# A nanobody against a Salmonella cytoplasmic protein

Target sequence: MLTNVKEIKAIDFFTTGISMVNDKDTAVLISELMLRFGKEVDESVAVVQSRCDEDEFKVYREAVGFIMDEMLIKIMNPLYEKHPEIKPKGLK

Starting nanobody (VHH) sequence: EVQLQASGGGLVQAGGSLRLSCAASRSFFTFFIQGWYRQAPGKQRELVASILMSGNTDYPDSVKGRFAISRDNAENTVYLQMNSLKPEDTAVYYCNTVDAQLDGFWGQGTQVTVSS

Folding the sequences together gives this model.
């Protein structure tokens, strides 16, 4: 439950434009982690597609989609805005 | 490698509409970000619409409210509905896909020409 208490953490962080990670070596480690996690989660969608029925696949794929979007929006985009030199070539 | 085939371009009068299509050679479950870009002669290629795996969309102010991106996962096809077209929308339109490993793939362009 979103409690609406006065503790407005990650949302205020992004609305103020404060960088997620200033240290470049740490940003590289986090970027590599995000890429590995994205790859493995994407591969799990293929497993569910091949082994589960269509309705289960659709529900699982939707859940993965929200997770990957949040990784991109909340972590990767702010990370690469601060450190554009480590941004993957496929991202514009 | 993913093959992308864009179609639906052509000549249209100002105020008219066009619908572009981008068909992919394999299932969209491996695609993370899909988008449409355009490039007019002498200008840089610019984003005109993007759609994320969840269905979240984004548009620059120049086309917001006139263009709509959508996706049909069953047909592995991404669409760009372009309404209220203006001569400044004249460009070659390209579709782009970014997979979960963040590798990018481009389709061949389709020409859109808007006459006054």
């Amino acid at each position: 439950m979103l409690t609406n208490v006065k503790e407005i953490k990650a949302i205020d962080f992004f609305t103020t434009g404060i960088s997620m990670v200033n240290d470049k070596d740490t940003a590289v480690l986090i970027s590599e982690l995000m890429l590995r996690f994205g790859k493995e989660v994407d591969e799990s969608v293929a497993v569910v597609q091949s082994r589960c029925d269509e309705d289960e696949f659709k529900v699982y794929r939707e859940a993965v989609g929200f997770i990957m979007d949040e990784m991109l929006i909340k972590i990767m985009n702010p990370l690469y805005e601060k450190h554009p030199e480590i941004k993957p070539k496929g991202l514009k | 490698e993913v093959q992308l085939q864009a179609s639906g371009g052509g000549l249209v009068q100002a105020g008219g509409s066009l619908r572009l299509s981008c068909a992919a050679s394999r299932s969209f479950f491996t695609f993370f970000i899909q988008g449409w870009y355009r490039q007019a002669p002498g200008k840089q290629r610019e984003l005109v619409a993007s759609i994320l795996m969840s269905g979240n969309t984004d548009y620059p102010d120049s086309v917001k409210g006139r263009f709509a991106i959508s996706r049909d996962n069953a047909e592995n096809t991404v669409y760009l509905q372009m309404n209220s077209l203006k001569p400044e929308d004249t460009a070659v339109y390209y579709c782009n896909t970014v997979d979960a490993q963040l590798d990018g793939f481009w389709g061949q362009g389709t020409q859109v020409t808007v006459s006054s």

The target was a cytoplasmic protein from Salmonella, possibly a single domain of it, and the site was mostly helical. In the starting model, the binder's CDR1 lay against target residues including Val45, Ala46, Met68 and Leu72, while CDR2 followed the target helix from Gly65 to Leu72. CDR3 reached the target's Leu35, Lys39, Asp42 and Met76 and its C-terminal stretch around Gly90. Numbering is sequential along each chain and follows no antibody scheme.

Nothing here was measured: the structures were predicted, and every effect reflects a computed assessment of the modelled interface. Each variant was made from, and compared with, the best design so far, called the reference.

## CDR2 position 52 and the hydrophobic contacts of CDR1 and CDR3

Predicted affinity fell with p.Leu52Val. In the reference, the binder's Leu52 in CDR2 rested against target Asp69 and Leu72, but the variant could not be placed reliably on the target. Valine is shorter and branches closer to the backbone, so it may have fitted this helix surface less well.

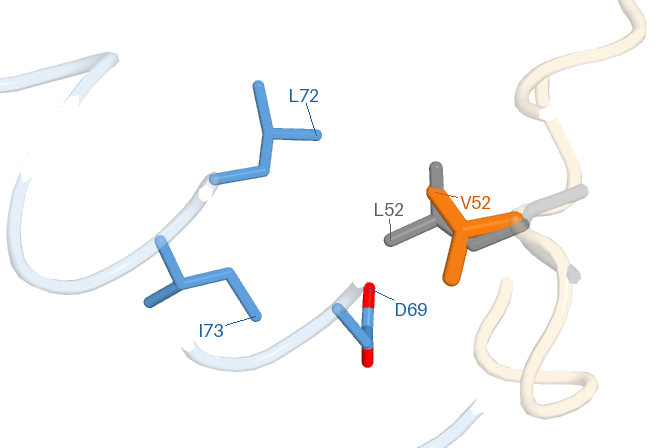
The p.Leu52Val mutation, with the old side chain in gray, the new one in orange, and target Asp69, Leu72 and Ile73 in blue. Here and below, any dashes link polar atoms that lie close in one sampled model; a bond that most other predictions lack is treated as absent in the text.

The variant p.Phe29Ser + p.Leu52Phe + p.Leu102Gln was predicted to weaken binding greatly. The binder's Phe29 in CDR1 had covered target Val45, Ala46, Gln49, Phe57 and Arg61, and its Leu102 in CDR3 had nestled among target Leu35, Met76, Pro88 and Leu91. No dependable model of the complex emerged. Polar side chains probably suited these largely hydrophobic patches poorly, but their effects could not be separated from that of the larger ring at position 52.

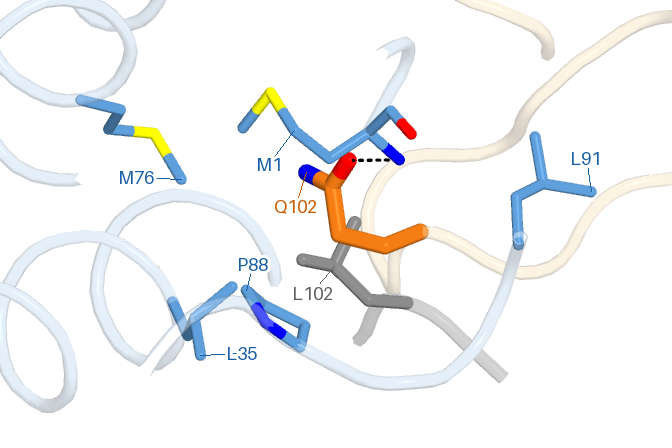
The p.Leu102Gln mutation among target Met1, Leu35, Met76, Pro88 and Leu91.

With p.Ile33Pro, predicted affinity decreased. This CDR1 isoleucine had touched target Leu72, and the variant's position on the target was uncertain. Proline restricts the backbone and lacks an amide hydrogen, so a distorted loop may have mattered more than the missing isoleucine side chain.

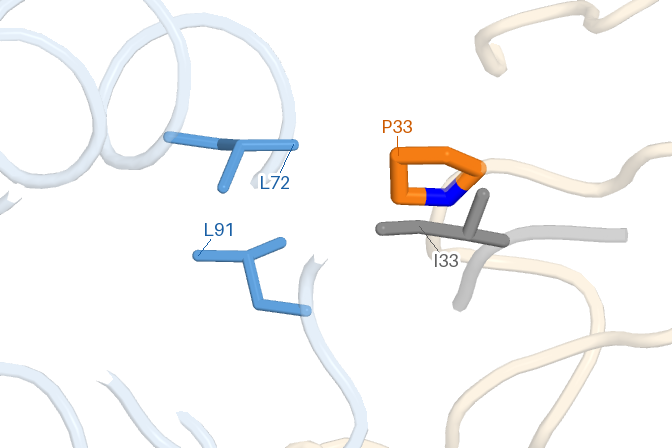
The p.Ile33Pro mutation beside target Leu72 and Leu91.

Combining p.Phe29Leu + p.Thr30Gly + p.Leu52Ile made predicted affinity fall steeply. Beforehand, the binder's Phe29 lay on the patch around target Val45, Thr30 grazed target Asp42, and Leu52 met target Asp69 and Leu72. The new complex was too uncertain for contacts to be read. Altered side-chain shapes or extra loop flexibility from glycine could each have contributed.

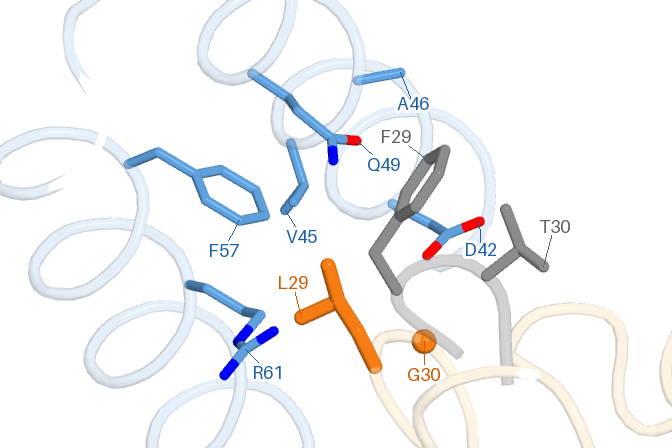
The p.Phe29Leu + p.Thr30Gly mutations near target Asp42, Val45, Ala46, Gln49, Phe57 and Arg61.

Predicted affinity was essentially unchanged by p.Phe29Trp, and the starting design remained the reference. Where phenylalanine had rested on the patch around target Val45 and Phe57, tryptophan made no consistent contact with the target. The contacts did not explain why this cost so little.

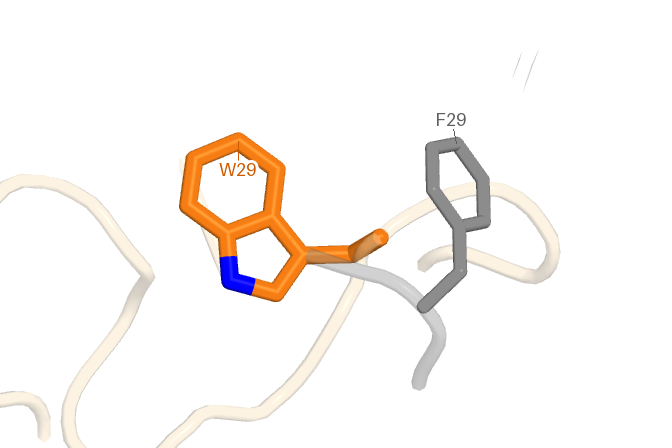
The p.Phe29Trp mutation with the old binder laid onto the new pose, and no target residue close enough to be drawn.

## CDR2 and the target helix around Asp69

The mutation p.Asn56Lys left predicted affinity about level and was not kept. The binder's Asn56 had only brushed target Asp69 and Ile73, whereas lysine lay against Ile73. Its longer carbon chain probably supplied the reach, but no salt bridge with the nearby aspartate appeared.

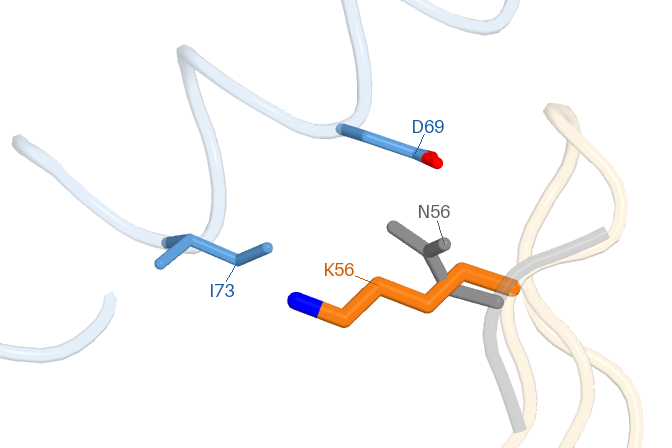
The p.Asn56Lys mutation next to target Asp69 and Ile73.

For p.Met53Ala, predicted affinity hardly moved, so the reference stayed the same. Methionine had contacted target Gly65 and Met68. Alanine retained Gly65 and made a backbone hydrogen bond to target Asp69, while the binder's Phe29 lost touch with target Phe57. A long side chain at position 53 therefore seemed dispensable.

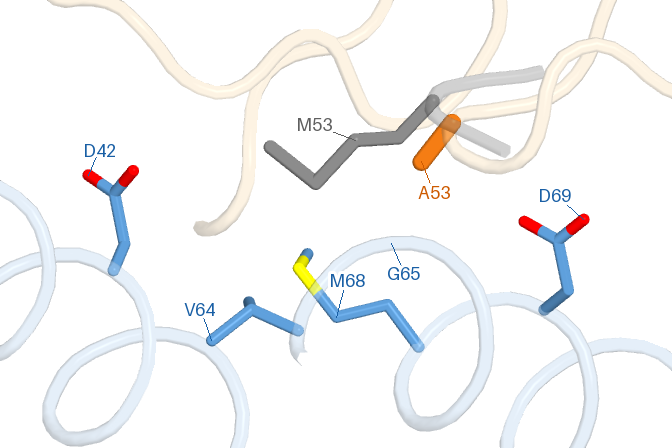
The p.Met53Ala mutation with target Asp42, Val64, Gly65, Met68 and Asp69.

Introducing p.Leu52Glu was predicted to weaken binding. Leucine's packing against target Asp69 and Leu72 gave way to a complex with no well-defined arrangement. A carboxylate would be expected to repel the aspartate and to make a poor partner for the target's leucine.

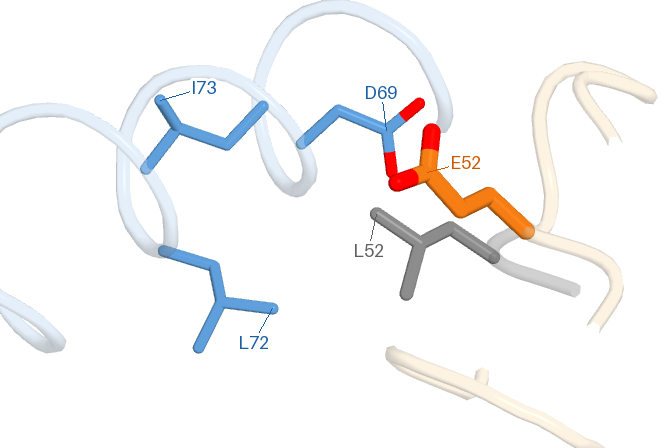
The p.Leu52Glu mutation facing target Asp69, Leu72 and Ile73.

Predicted affinity decreased with p.Met53Lys. The methionine had sat over target Gly65 and Met68, and the lysine variant found no reliable placement. Since alanine had been tolerated, the likelier problem was a charge pressed against this uncharged part of the helix, despite the acidic residues around it.

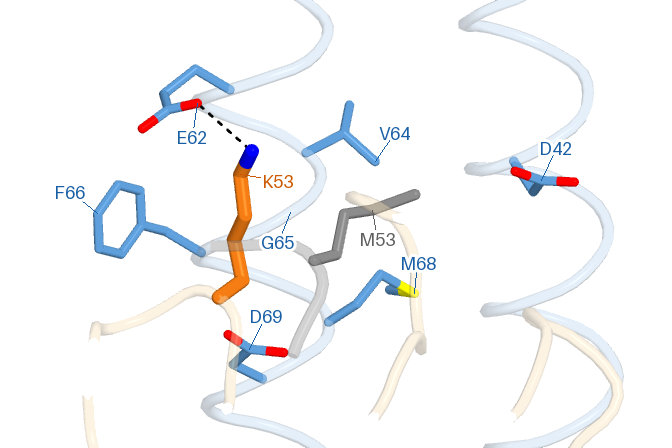
The p.Met53Lys mutation near target residues including Asp42, Gly65, Met68 and Asp69.

## Contacts across the CDR loops

With p.Ile33Ala + p.Asn56Arg + p.Asp103Asn, predicted affinity rose, and this variant became the reference. In CDR1, Ala33 gave up isoleucine's contact with target Leu72. In CDR2, Arg56 settled against target Ile73, and in CDR3, Asn103 skimmed target Gly90 just as aspartate had. Elsewhere, the binder's Thr30 gained side-chain and backbone hydrogen bonds to target Asp42, and its Phe29 gained a backbone hydrogen bond to target Arg61 while leaving target Phe57.

A better-seated CDR1 may have helped, as may a more positive binder near the target's aspartates. No single mutation could be credited, and lysine at position 56 had earlier reached target Ile73 without benefit.

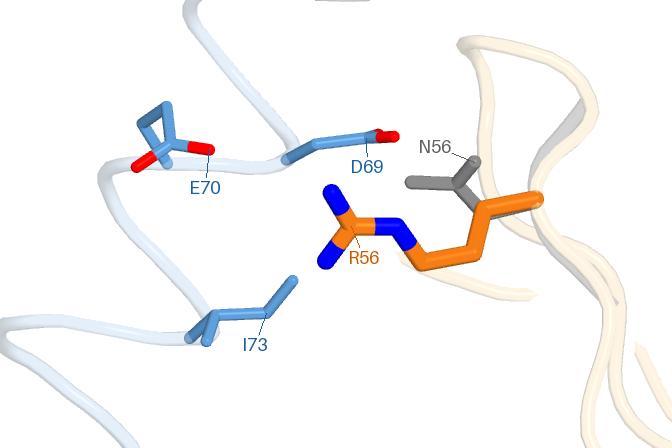
The p.Asn56Arg mutation alongside target Asp69, Glu70 and Ile73.

A large fall in predicted affinity followed p.Leu52Gly + p.Ser54Pro + p.Arg56His. In the reference, the binder's Leu52 contacted target Asp69, Leu72 and Ile73, Ser54 lay against target Phe66 and hydrogen-bonded to Asp69 through both side chain and backbone, and Arg56 met target Ile73. The variant had no trustworthy binding geometry. Glycine removes a side chain, and proline has neither serine's hydroxyl nor its backbone NH, so several CDR2 interactions were probably lost together.

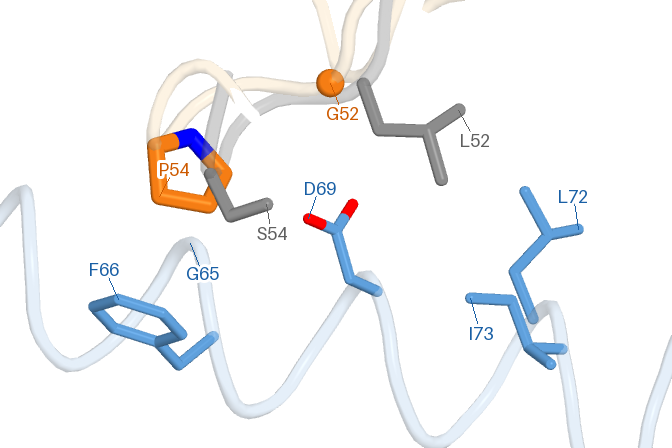
The p.Leu52Gly + p.Ser54Pro mutations over target Gly65, Phe66, Asp69, Leu72 and Ile73.

On its own, p.Phe29Leu was predicted to weaken binding sharply. The binder's Phe29 had lain on target Val45, Ala46 and Gln49, with a backbone hydrogen bond to target Arg61, and the leucine variant could not be positioned with confidence. In this reference, CDR1 may have needed a large aromatic residue to hold its shape, which would fit the earlier tolerance of tryptophan.

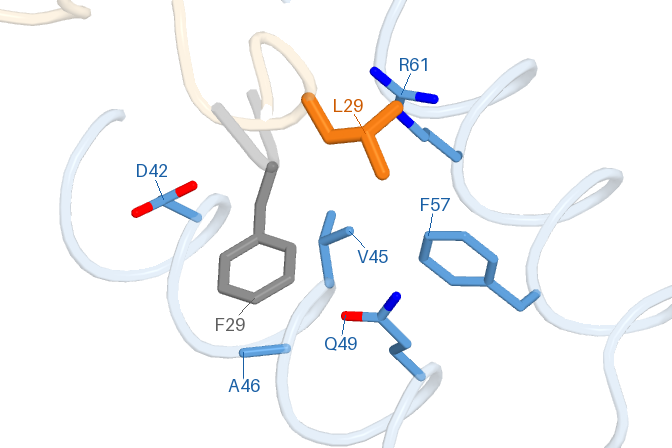
The p.Phe29Leu variant laid onto the earlier design's pose, with target Asp42, Val45, Ala46, Gln49, Phe57 and Arg61.

The mutation p.Leu52Ser decreased predicted affinity. Serine traded leucine's packing against target Asp69, Leu72 and Ile73 for a hydrogen bond to Asp69. The binder's Met53 and Ser54 lost their backbone hydrogen bonds to that aspartate, although its Thr30 gained contact with target Met68. Leucine thus appeared both to cover a hydrophobic surface and to position the CDR2 backbone, roles that the new polar contact did not replace.

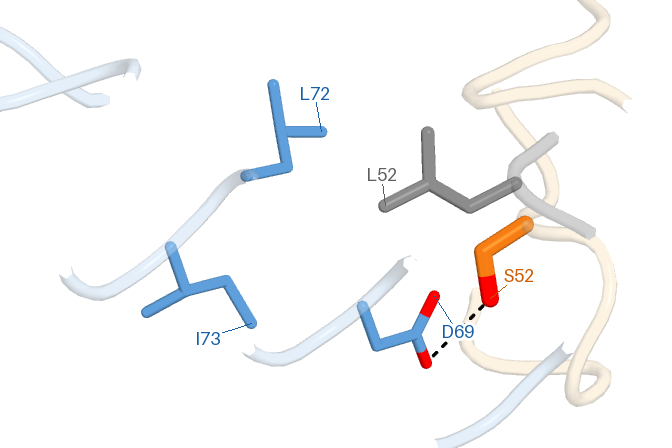
The p.Leu52Ser mutation beside target Asp69, Leu72 and Ile73.

## CDR1 positions 32 and 29

With p.Phe32Trp, predicted affinity increased greatly, and the mutation was carried into the reference. The binder's Phe32 had contacted target Met68, Met71, Leu72 and Met76. Tryptophan kept all of these and also reached target Phe37, while the binder's Thr30 gained contact with target Met68. The larger indole ring probably filled this hydrophobic pocket between the helices more completely, with flexible methionines able to mould around it.

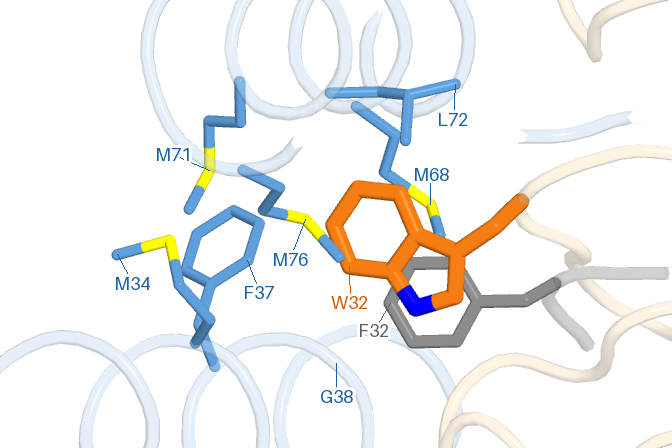
The p.Phe32Trp mutation among target Met34, Phe37, Gly38, Met68, Met71, Leu72 and Met76.

When p.Phe29Leu was made in this reference, predicted affinity rose, and the variant became the new reference. The binder shifted on the target. Leucine kept phenylalanine's contacts with target Val45 and Ala46, exchanged Gln49 for Phe57, and made a backbone hydrogen bond to target Arg61. The binder's Leu102 gained a backbone-to-backbone hydrogen bond with target Gly90, while its Asn73 lost contact with target Arg61.

The same mutation had been strongly unfavorable in a design that differed only by having Phe32. One interpretation is that Trp32 anchored CDR1 well enough for a smaller residue at position 29 to settle into a better fit.

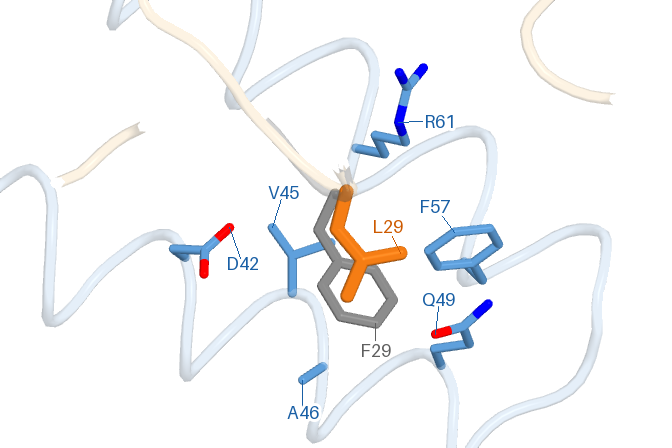
The p.Phe29Leu mutation with target Asp42, Val45, Ala46, Gln49, Phe57 and Arg61.

## The CDR2 tip and the flanks of CDR1

The mutation p.Ser54Thr made no appreciable difference to predicted affinity and was not carried forward. Like serine, threonine touched target Phe66 and hydrogen-bonded to target Asp69 through side chain and backbone. It added packing against Asp69, while the binder shifted and its Val98 lost contact with target Leu91. Retaining the hydroxyl probably made the two residues interchangeable.

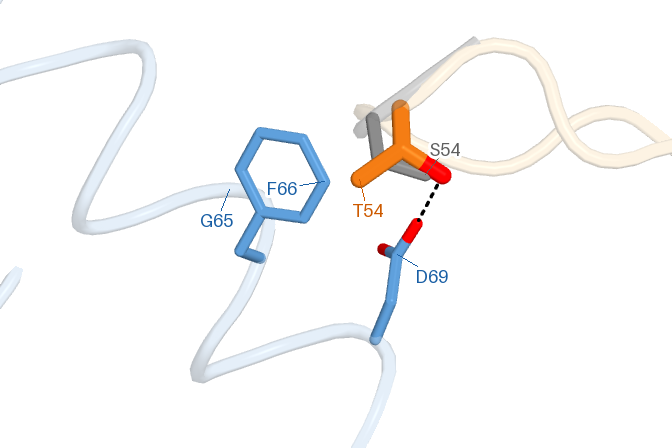
The p.Ser54Thr mutation near target Gly65, Phe66 and Asp69.

For p.Phe28Trp + p.Gly35Phe + p.Met53Arg, predicted affinity fell sharply. The binder's Phe28 had been in marginal contact with target Arg61, and neither new aromatic residue engaged the target consistently. Met53 had rested on target Arg61 and Gly65. Arginine instead lay against target Asp42, Gly65 and Met68, forming a salt bridge with Asp42 and keeping the backbone hydrogen bond to target Asp69.

The binder also moved, bringing its Phe31 onto target Gly38, Asp42 and Met68 and taking its Leu29 off target Val45, Ala46 and Phe57. That displacement may have outweighed the salt bridge, though it could not be assigned to any one mutation.

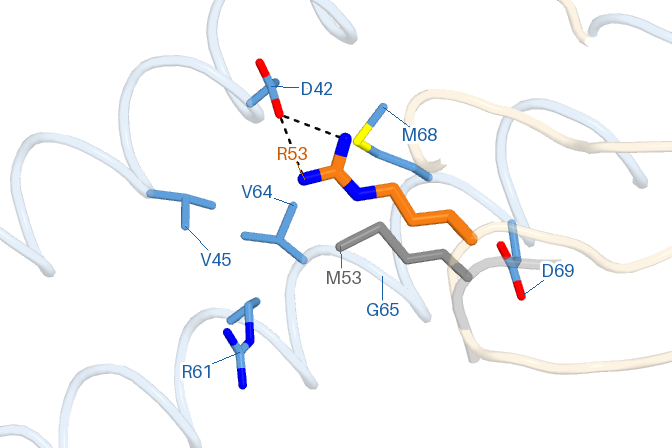
The p.Met53Arg mutation amid target residues including Asp42, Arg61, Gly65, Met68 and Asp69.

## The whole interface

The best design carried p.Phe29Leu + p.Phe32Trp + p.Ile33Ala + p.Asn56Arg + p.Asp103Asn. Its predicted affinity was far above that of the starting nanobody, and its interface was modelled with confidence.

Final sequence: EVQLQASGGGLVQAGGSLRLSCAASRSFLTFWAQGWYRQAPGKQRELVASILMSGRTDYPDSVKGRFAISRDNAENTVYLQMNSLKPEDTAVYYCNTVDAQLNGFWGQGTQVTVSS

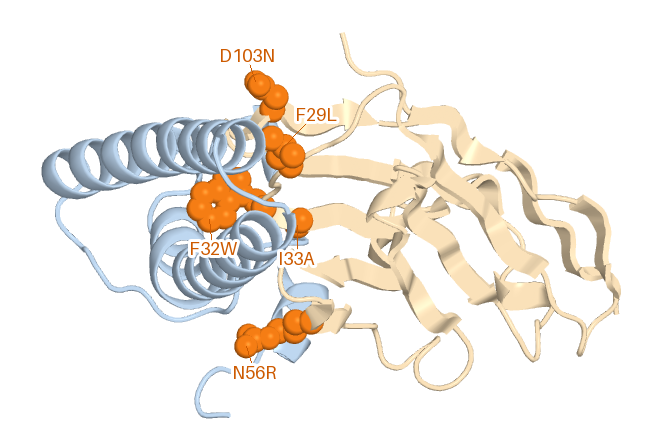
The whole final complex, with the target in pale blue, the binder in pale orange, and side chains that differ from the start as orange spheres.

In CDR1, the predictions favored tryptophan at binder position 32, in the target pocket formed by Phe37, Met68, Met71, Leu72 and Met76. At position 29, facing target Val45 and Ala46, they preferred leucine to phenylalanine only once Trp32 was present. The binder's Thr30 supplied hydrogen bonds to target Asp42.

In CDR2, they favored leucine at position 52 against target Leu72 and Ile73, and accepted serine or threonine at 54 to bond with target Asp69, and methionine or alanine at 53. The binder's Ala33, Arg56 and Asn103 were supported only as a set. In CDR3, Leu102 occupied the hydrophobic patch of target Leu35, Met76, Pro88 and Leu91, although it was never mutated alone.

The predictions argued against shorter or acidic side chains at binder position 52, proline at 33 and a positive charge at 53. They also suggested avoiding new hydrogen bonds or salt bridges that come at the expense of existing hydrophobic packing.